# Side-chain requirements for a minibinder against a phage terminase small subunit

The helical site considered here, on a P27 family phage terminase small subunit from Bacillaceae, mixes aliphatic and aromatic side chains with charged ones. A binder faces the problem of covering the nonpolar surface while leaving the neighbouring charges either paired or in water. All structures and binding effects described below are in silico predictions, not measurements.

Target sequence: MKAPEHFDETAIRYFDYVVEELEKIGKLDPTNQIIIERLSFNLATIEACERELFQDGYTVMGPHGKKEHPSVSTAMKSQAKIIESFKLLGLDAAQRFKEEQAKPEDVSDDPLLKLLGRV

Starting minibinder sequence: SRKFRIFPSLELEIAKPENALKIAEKILDNLPEDIEVLGAFDKPFEDPDALLVLRSRNGKSRVYRDGRLVVKEAPSAGEATLAVFRIFLILSQQ

This is the structural model for those sequences.
């Protein structure tokens, strides 16, 4: 199974990783090509959003003061799509998903303490 | 400046508390070679409420008595999500 030619290096790495892991347990199904593509693209998207947030911080200056960086919302949407992809691959049969991501509103004020405060 | 690397602590409920031990046992019984056990039920590591503490290149995964899976110390949010993916693959086996 091959990644699409238009994928960047990051998306190809995630695609190949997912394919290899599915193949190891005998769950690689050619009919799931598109689901694996979407999963891999969204993993690369989260990584890109994380890099932008690292560079820019969680807030940007808008016309009426600070607002949430757009990459926070994009990362949250991509995470939801990744969870859907896990379900479509049959990985939710034994689990229930209650996602707790870093929350955009909470992290825009003091994200370090929120992220670290779980320890 | 704020750093995203310390940002994500990915946390999920993967079992009801009454099933947490059974889930932890299934993970151990099907553990791939590249995942290291740092602690288990009768020999906890760092946190007495953790039934399992696992380490891989994707991060440090903890399964708690209350049925939560928590991933910390991942290189990125993508890698943290892959740590969850690895656990779900293990749990998907018979």
């Amino acid at each position: 199974m091959k990644a699409p030619e238009h994928f960047d290096e990051t998306a190809i790495r995630y695609f190949d990783y997912v394919v290899e892991e599915l193949e190891k347990i005998g769950k690689l199904d050619p009919t799931n090509q598109i689901i694996i593509e979407r999963l891999s693209f969204n993993l690369a998207t989260i990584e890109a959003c994380e890099r932008e947030l690292f560079q820019d911080g969680y807030t940007v200056m808008g016309p009426h003061g600070k607002k949430e960086h757009p990459s926070v919302s994009t990362a949250m949407k991509s995470q939801a799509k990744i969870i859907e992809s896990f379900k479509l691959l049959g990985l939710d049969a034994a689990q229930r998903f209650k996602e707790e991501q870093a929350k955009p509103e909470d992290v825009s004020d003091d994200p370090l303490l929120k992220l670290l405060g779980r320890v | 400046s704020r750093k995203f690397r310390i940002f994500p602590s990915l946390e999920l409920e993967i079992a009801k508390p009454e099933n947490a031990l059974k889930i932890a046992e299934k993970i151990l019984d099907n553990l791939p070679e590249d995942i290291e056990v740092l602690g288990a039920f009768d020999k906890p590591f760092e946190d007495p409420d953790a039934l399992l503490v696992l380490r891989s290149r994707n991060g440090k995964s903890r399964v708690y008595r209350d049925g939560r899976l928590v991933v910390k110390e991942a290189p990125s949010a993508g890698e943290a999500t892959l740590a969850v993916f690895r656990i779900f693959l293990i749990l998907s086996q018979q």

The 94-residue binder initially meets the target largely through its second helix, which lies against target residues including Tyr17, Glu21, Leu43, Phe86 and Leu91. Its N-terminal loop reaches the region around target Leu53 and Tyr58. Every mutation is in the binder, and each mutant is built from and compared with the running best, at first the starting design.

## 1. p.Phe7Gly

The model output for p.Phe7Gly is improved binding to the target. In the binder's N-terminal loop, Phe7 only grazes target Tyr58, and glycine likewise only grazes target Glu50. The gains lie nearby: binder Phe4 meets target Val72, and binder Ile6 makes a backbone hydrogen bond to target Tyr58. Exchanging a little-used ring for a flexible residue may let the loop settle. This mutant becomes the running best.

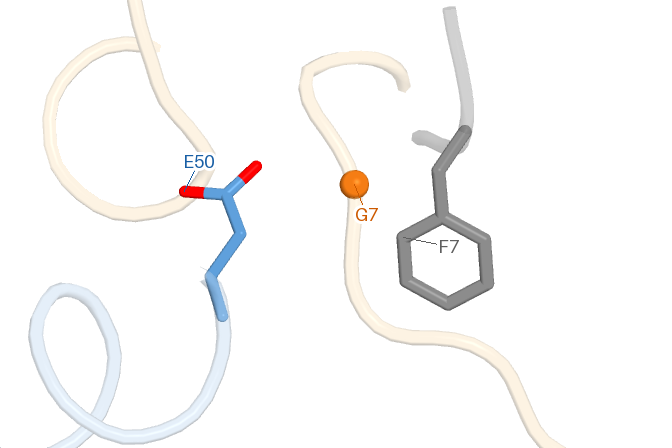
Close-up of p.Phe7Gly near target Glu50, with the old binder laid onto the new pose, the old side chain gray, the new residue orange and the target blue. Throughout, dashed lines are the polar contacts of just the one model drawn; the text goes by what most predictions agree on, which may be fewer bonds.

## 2. p.Ile6Leu

For p.Ile6Leu, the predicted direction of binding is downward. Binder Ile6 rests on target Ile46 and Glu50 and makes the backbone hydrogen bond to Tyr58. Leucine instead meets target Leu53 and Ala75, while binder Phe4 loses target Val72 and Met76. Moving the side-chain branch seems to rearrange the loop, although hydrophobicity hardly changes. Ile6 is retained.

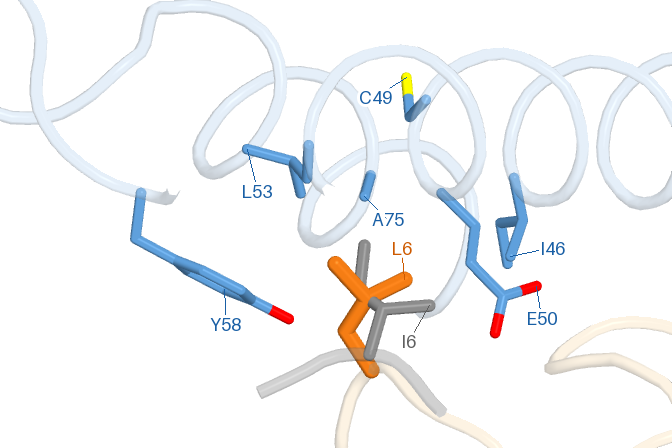
The p.Ile6Leu site with target Ile46, Glu50, Leu53, Tyr58 and Ala75.

## 3. p.Glu13Tyr

The p.Glu13Tyr mutant is predicted to bind much like the running best. Glu13, on the binder's first strand, now lies near the like charge of target Asp109. Tyrosine removes that pairing but only brushes target Leu112 and Leu115. Binder Phe4 gains target Val119, while binder Leu91 loses a backbone hydrogen bond to target Arg96. These changes may cancel, and the mutation is not kept.

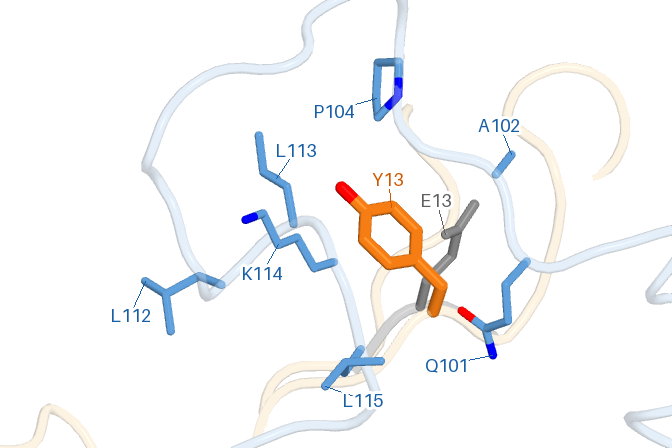
The p.Glu13Tyr site with target residues including Leu112 and Leu115.

## 4. p.Phe85Leu

Incorporating p.Phe85Leu is expected to reduce affinity greatly. From the binder's second helix, Phe85 nestles among target Val18, Glu21, Leu22, Phe86 and Leu91, a mostly nonpolar pocket. The mutant cannot be placed reliably on the target, so its contacts are unknown. Leucine probably lacks the size and flat face needed to fill this space, and Phe85 stays.

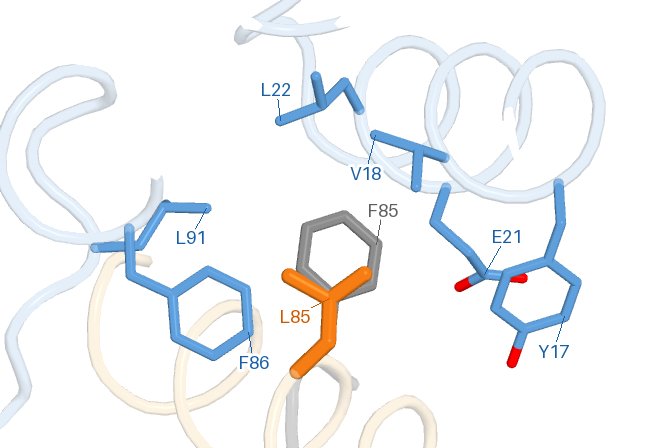
The p.Phe85Leu site among target Val18, Glu21, Leu22, Phe86 and Leu91.

## 5. p.Leu82Ala

Computed affinity following p.Leu82Ala, with the running best as reference, decreases. Leu82, on the binder's second helix, covers target Tyr14 and Tyr17, whereas alanine reaches only Tyr17. The binder shifts and gains some contacts, but its Arg86 loses a hydrogen bond to target Tyr17 and approaches the like charge of target Lys24. Leucine, whose bulk appears to seat the helix, is retained.

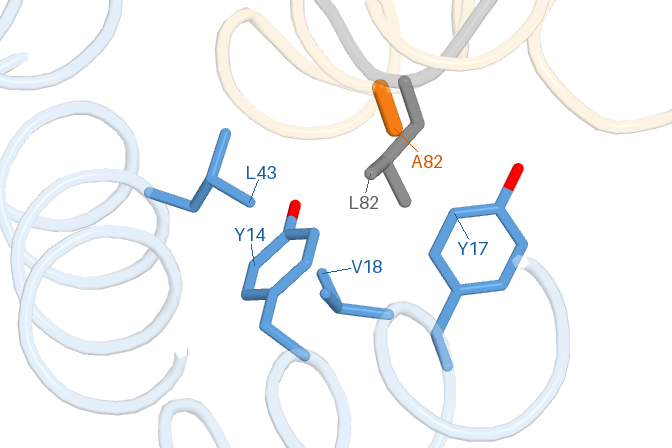
The p.Leu82Ala site with target Tyr14, Tyr17, Val18 and Leu43.

## 6. p.Arg5Phe and p.Gly7Asn

With p.Arg5Phe and p.Gly7Asn, the modelled binder holds the target far less firmly. In its N-terminal loop, Arg5 lies against target Tyr58, but Phe5 only skims Tyr58 and Glu50 of the target, and Asn7 finds no lasting partner. The binder moves, and its Ile6 loses both target Glu50 and the hydrogen bond to Tyr58. Either mutation could unsettle the loop, and neither is kept.

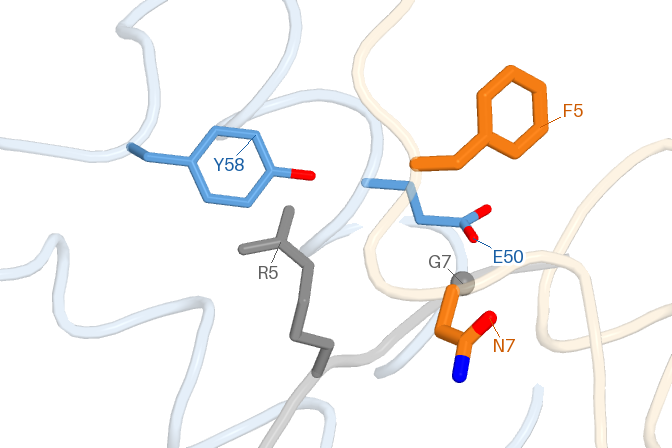
The p.Arg5Phe and p.Gly7Asn sites near target Glu50 and Tyr58, with the old binder superimposed on the new pose.

## 7. p.Phe85Val

The model output for p.Phe85Val is severely impaired binding. No dependable complex emerges once the binder's ring is removed from the pocket around target Val18, Leu22 and Phe86. Valine is shorter than leucine and less suited to a helix, and both results suggest that nonpolar character alone is insufficient here. The running best stands.

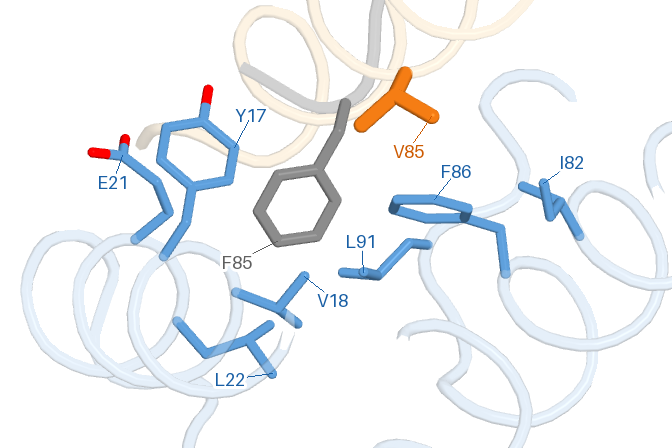
The p.Phe85Val site with target Val18, Leu22, Ile82, Phe86 and Leu91.

## 8. p.Asn19Asp and p.Lys22Tyr

For p.Asn19Asp with p.Lys22Tyr, predicted binding moves upward. Both positions lie on the binder's first helix and touch target Phe97 before and after mutation. Asp19 adds a hydrogen bond to target Gln101, Tyr22 offers an aromatic surface that may suit the target's ring, and binder Phe4 gains target Gln79. The credit cannot be divided between the mutations, and both enter the running best.

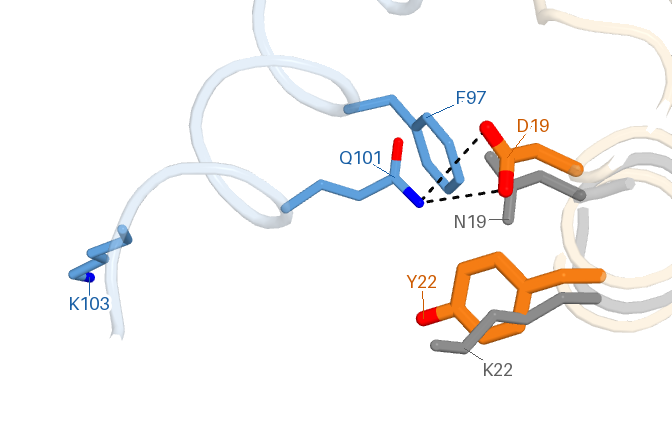
The p.Asn19Asp and p.Lys22Tyr sites with target Phe97, Gln101 and Lys103.

## 9. p.Gly7Asn and p.Asp19Glu

The mutant carrying p.Gly7Asn and p.Asp19Glu is predicted to be a weaker binder than the running best. Binder Asn7 again has no stable partner, while the longer Glu19 loses the hydrogen bond to target Gln101 and scarcely reaches Phe97. As the binder shifts, its loop gives up packing on target Gln79 and Glu50. Either mutation could be responsible, and both are discarded.

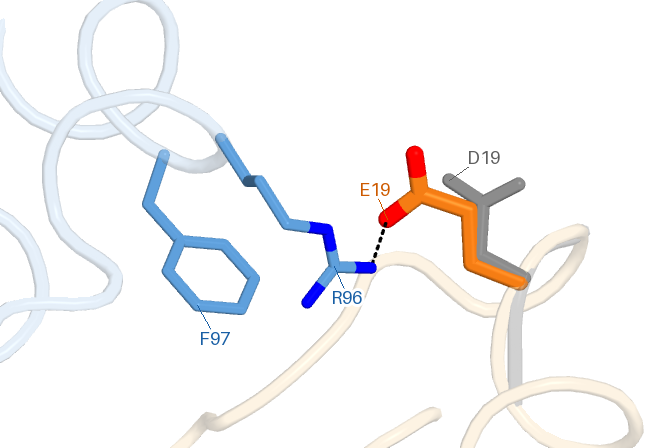
The p.Asp19Glu site near target Arg96 and Phe97, with the old binder overlaid on the new pose.

## 10. p.Phe4Gln and p.Phe88Lys

Incorporating p.Phe4Gln and p.Phe88Lys is expected to reduce affinity sharply. In the binder's loop, Gln4 loses the contact with target Gln79. On its second helix, Lys88 still touches target Phe86 and Leu91 and forms a salt bridge with Glu99, but loses Ala93, and the pose changes. The new ion pair apparently cannot compensate for removing both aromatic rings. Neither mutation is adopted.

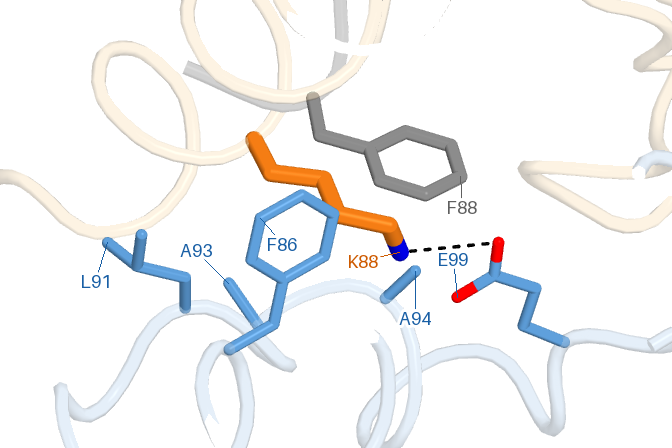
The p.Phe88Lys site with target Phe86, Leu91, Ala93 and Glu99.

## 11. p.Arg86Phe

Predicted affinity following p.Arg86Phe falls far below that of the running best. Arg86, on the binder's second helix, lies along target Tyr17 and Glu21, hydrogen bonding to the former and forming a salt bridge with the latter. A phenyl ring can make neither polar interaction, which may explain why the mutant has no credible binding arrangement. Arg86 remains.

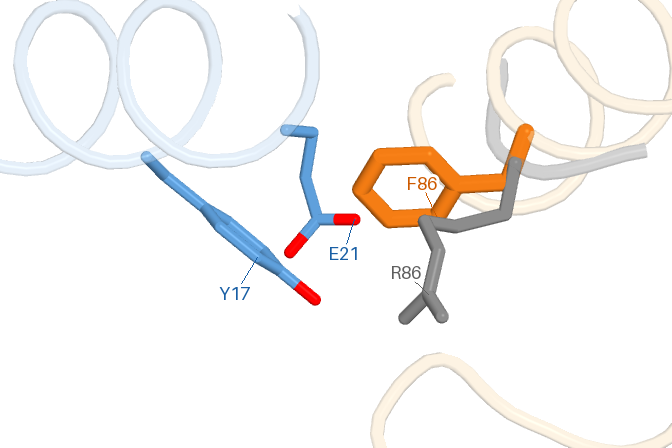
The p.Arg86Phe site beside target Tyr17 and Glu21.

## 12. p.Glu13Gln

With p.Glu13Gln, the binder is predicted to hold the target less firmly. Its strand residue Glu13 has no persistent target contact in the current running best, and the neutral amide only brushes target Pro111. Binder Phe4 loses target Gln79, but the local contacts do not explain the decline. Glutamate is retained.

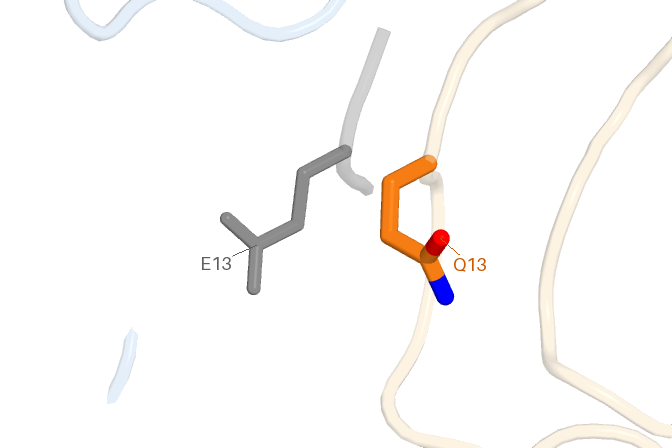
The p.Glu13Gln site, with no target residue near enough to be drawn.

## 13. p.Asp19Glu and p.Tyr64Glu

The model output for p.Asp19Glu with p.Tyr64Glu is essentially unaltered binding. Binder Glu19 loses target Phe97 and Gln101, while position 64, on the fourth strand, makes no consistent contact in either form. The binder shifts, and its Ile6 loses the hydrogen bond to target Tyr58. Tolerance of these losses hints that Asn7 is the greater liability in mutant 9, although neither mutant isolates it. The running best is unchanged.

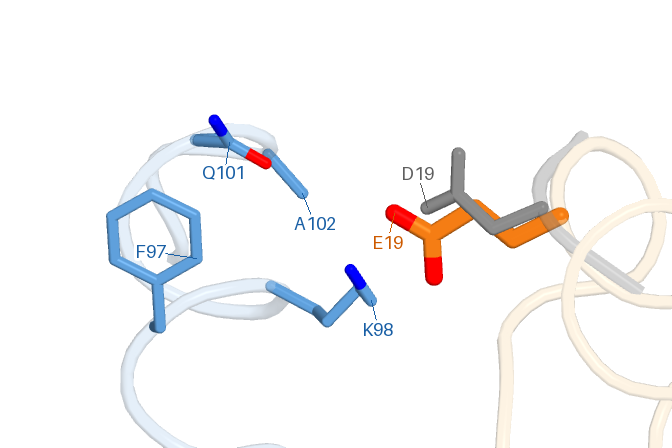
The p.Asp19Glu site with target Phe97, Lys98, Gln101 and Ala102.

## 14. p.Leu89Ile

For p.Leu89Ile, the computed direction of binding is downward. Leu89, late in the binder's second helix, contacts target Glu21, Ile25 and Leu91. Isoleucine keeps the nonpolar partners but loses Glu21, and in the altered pose binder Ile6 leaves target Glu50. Branching closer to the backbone probably fits this surface less well, and leucine stays.

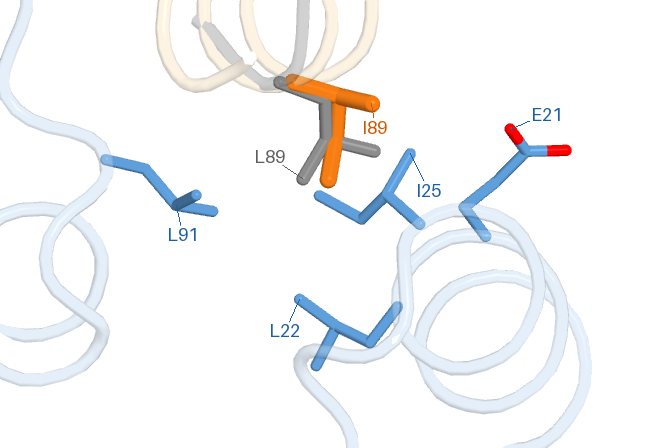
The p.Leu89Ile site with target Glu21, Leu22, Ile25 and Leu91.

## 15. p.Val84Trp and p.Arg86Lys

The mutant combining p.Val84Trp and p.Arg86Lys is modelled as a far weaker binder than the running best. On the second helix, Trp84 trades valine's slight contact with target Phe86 for packing on Ile83. Lys86 keeps the salt bridge to target Glu21 but loses Tyr17 and approaches the positive Lys24. The binder is displaced, and its Tyr22 leaves target Phe97. Added bulk, lost arginine contacts or both may be responsible, and neither mutation is kept.

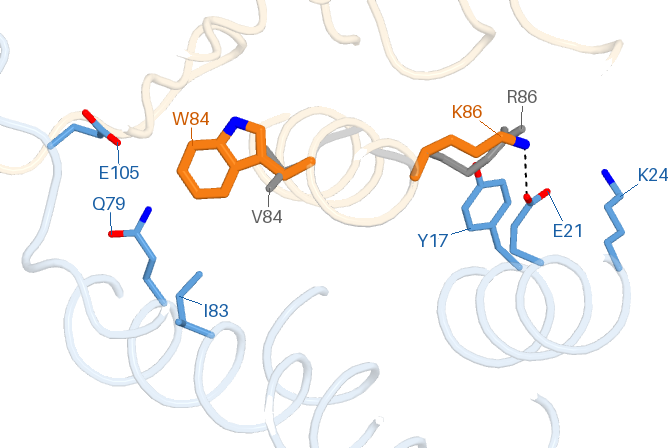
The p.Val84Trp and p.Arg86Lys sites with target Tyr17, Glu21, Lys24 and Ile83, the old binder laid onto the new pose.

## 16. p.Phe88Tyr

Incorporating p.Phe88Tyr is expected to reduce affinity. The binder's ring still meets target Phe86 and Leu91 but loses Ala93. The pose adjusts, bringing binder Leu10 onto target Gln79 and binder Val84 onto target Phe86, while binder Arg86 loses its hydrogen bond to target Tyr17. The added hydroxyl may be awkward in these nonpolar surroundings. Phe88 is retained.

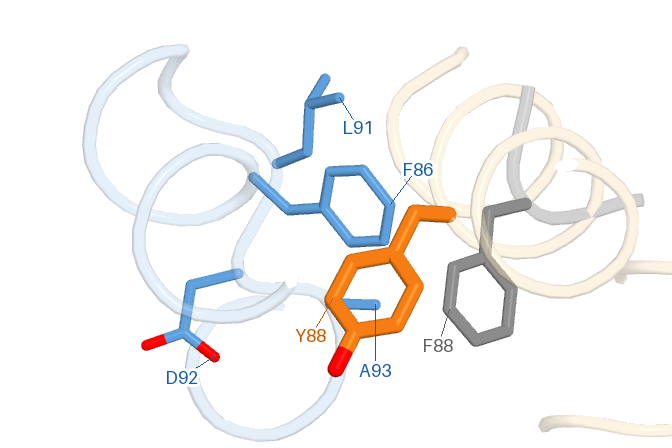
The p.Phe88Tyr site with target Phe86, Leu91, Asp92 and Ala93.

## 17. p.Phe85Arg

Computed affinity following p.Phe85Arg decreases steeply relative to the running best. Binder Phe85 now contacts target Tyr17, Val18, Glu21, Phe86 and Leu91, whereas the mutant yields no trustworthy placement. Although arginine could in principle pair with target Glu21, burying its charge in this pocket is probably costly. The mutation is discarded.

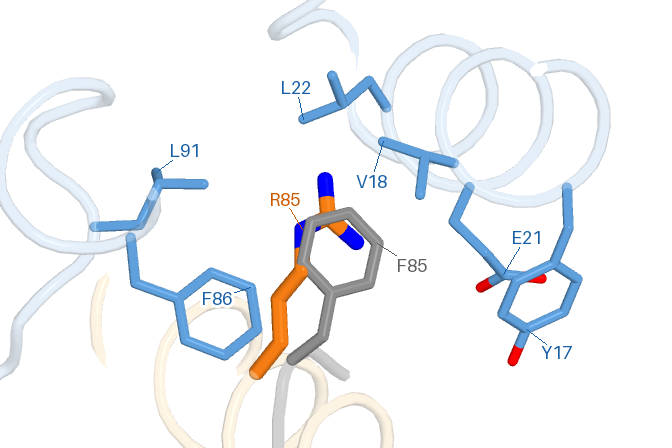
The p.Phe85Arg site among target Tyr17, Val18, Glu21, Phe86 and Leu91.

## 18. p.Asp19Val and p.Phe88Ile

With p.Asp19Val and p.Phe88Ile, the binder is predicted to hold the target much less firmly. Its position becomes too uncertain to assign contacts. Valine cannot reproduce aspartate's hydrogen bond to target Gln101, and isoleucine lacks the ring that spans target Phe86, Leu91 and Ala93. Since mutant 13 tolerates losing the Asp19 contacts, p.Phe88Ile is the likelier cause, though it is not tested alone. Neither is carried forward.

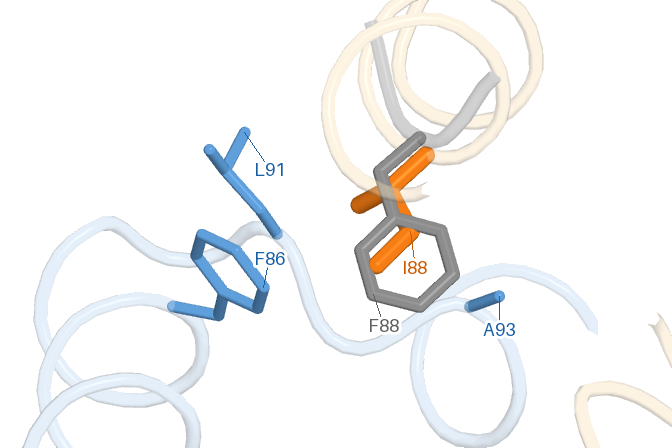
The p.Phe88Ile site beside target Phe86, Leu91 and Ala93.

## 19. p.Thr81Phe

The model output for p.Thr81Phe is greatly improved binding. Thr81, on the binder's second helix, touches target Leu43 and Phe86, whereas phenylalanine spreads across target Leu43, Ile46, Gln79, Ile82 and Ile83. The ring appears to fill a largely nonpolar hollow that threonine leaves partly empty.

Elsewhere, binder Ala77 gains target Ile46, and target Glu100 acquires a hydrogen bond with binder Tyr22 and a salt bridge with binder Lys26. Although binder Ile6 loses its hydrogen bond to target Tyr58, this mutant becomes the running best.

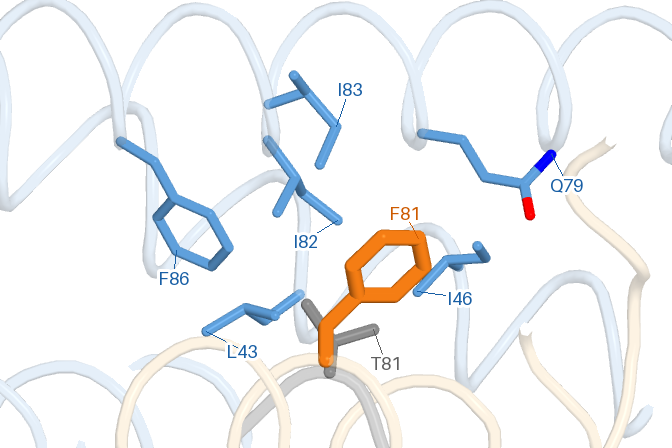
The p.Thr81Phe site with target Leu43, Ile46, Gln79, Ile82, Ile83 and Phe86.

## The resulting design and the preferences of the site

The best design overall carries p.Phe7Gly, p.Asn19Asp, p.Lys22Tyr and p.Thr81Phe. It is predicted to bind far better than the starting design, and its interface is modelled with confidence.

Final sequence: SRKFRIGPSLELEIAKPEDALYIAEKILDNLPEDIEVLGAFDKPFEDPDALLVLRSRNGKSRVYRDGRLVVKEAPSAGEAFLAVFRIFLILSQQ

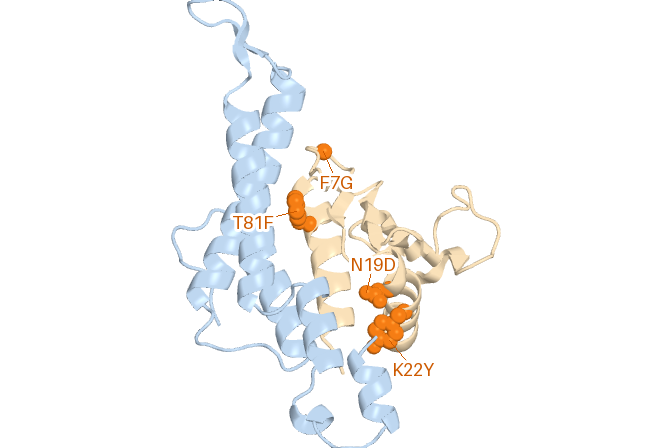
The whole final complex, with the target pale blue, the binder pale orange and the side chains that differ from the start as orange spheres.

The predictions favor a binder helix that presents phenylalanine at positions 81, 85 and 88. Phe81 occupies the hollow around target Leu43, Ile46 and Ile82, Phe85 the pocket around target Val18, Leu22 and Phe86, and Phe88 the surface at target Leu91 and Ala93. Beside these rings, the preferred binder residues are Leu82 over target Tyr14 and Tyr17, Leu89 against target Glu21 and Ile25, and Arg86, which makes polar interactions with both Tyr17 and Glu21 of the target.

At the periphery, the predictions favor Ile6 and Gly7 in the binder's loop, and Asp19 together with Tyr22 beside target Phe97. Individual hydrogen bonds here seem less decisive, since those to target Tyr58 and Gln101 are absent from the final interface.

The changes to avoid, on this computed evidence, are smaller aliphatic or charged residues at binder position 85, truncation at 82, beta branching at 89, a hydroxyl on the ring at 88 and a nonpolar ring in place of Arg86. Added bulk is most clearly favored where a small residue faces unfilled nonpolar surface, as position 81 appears to do.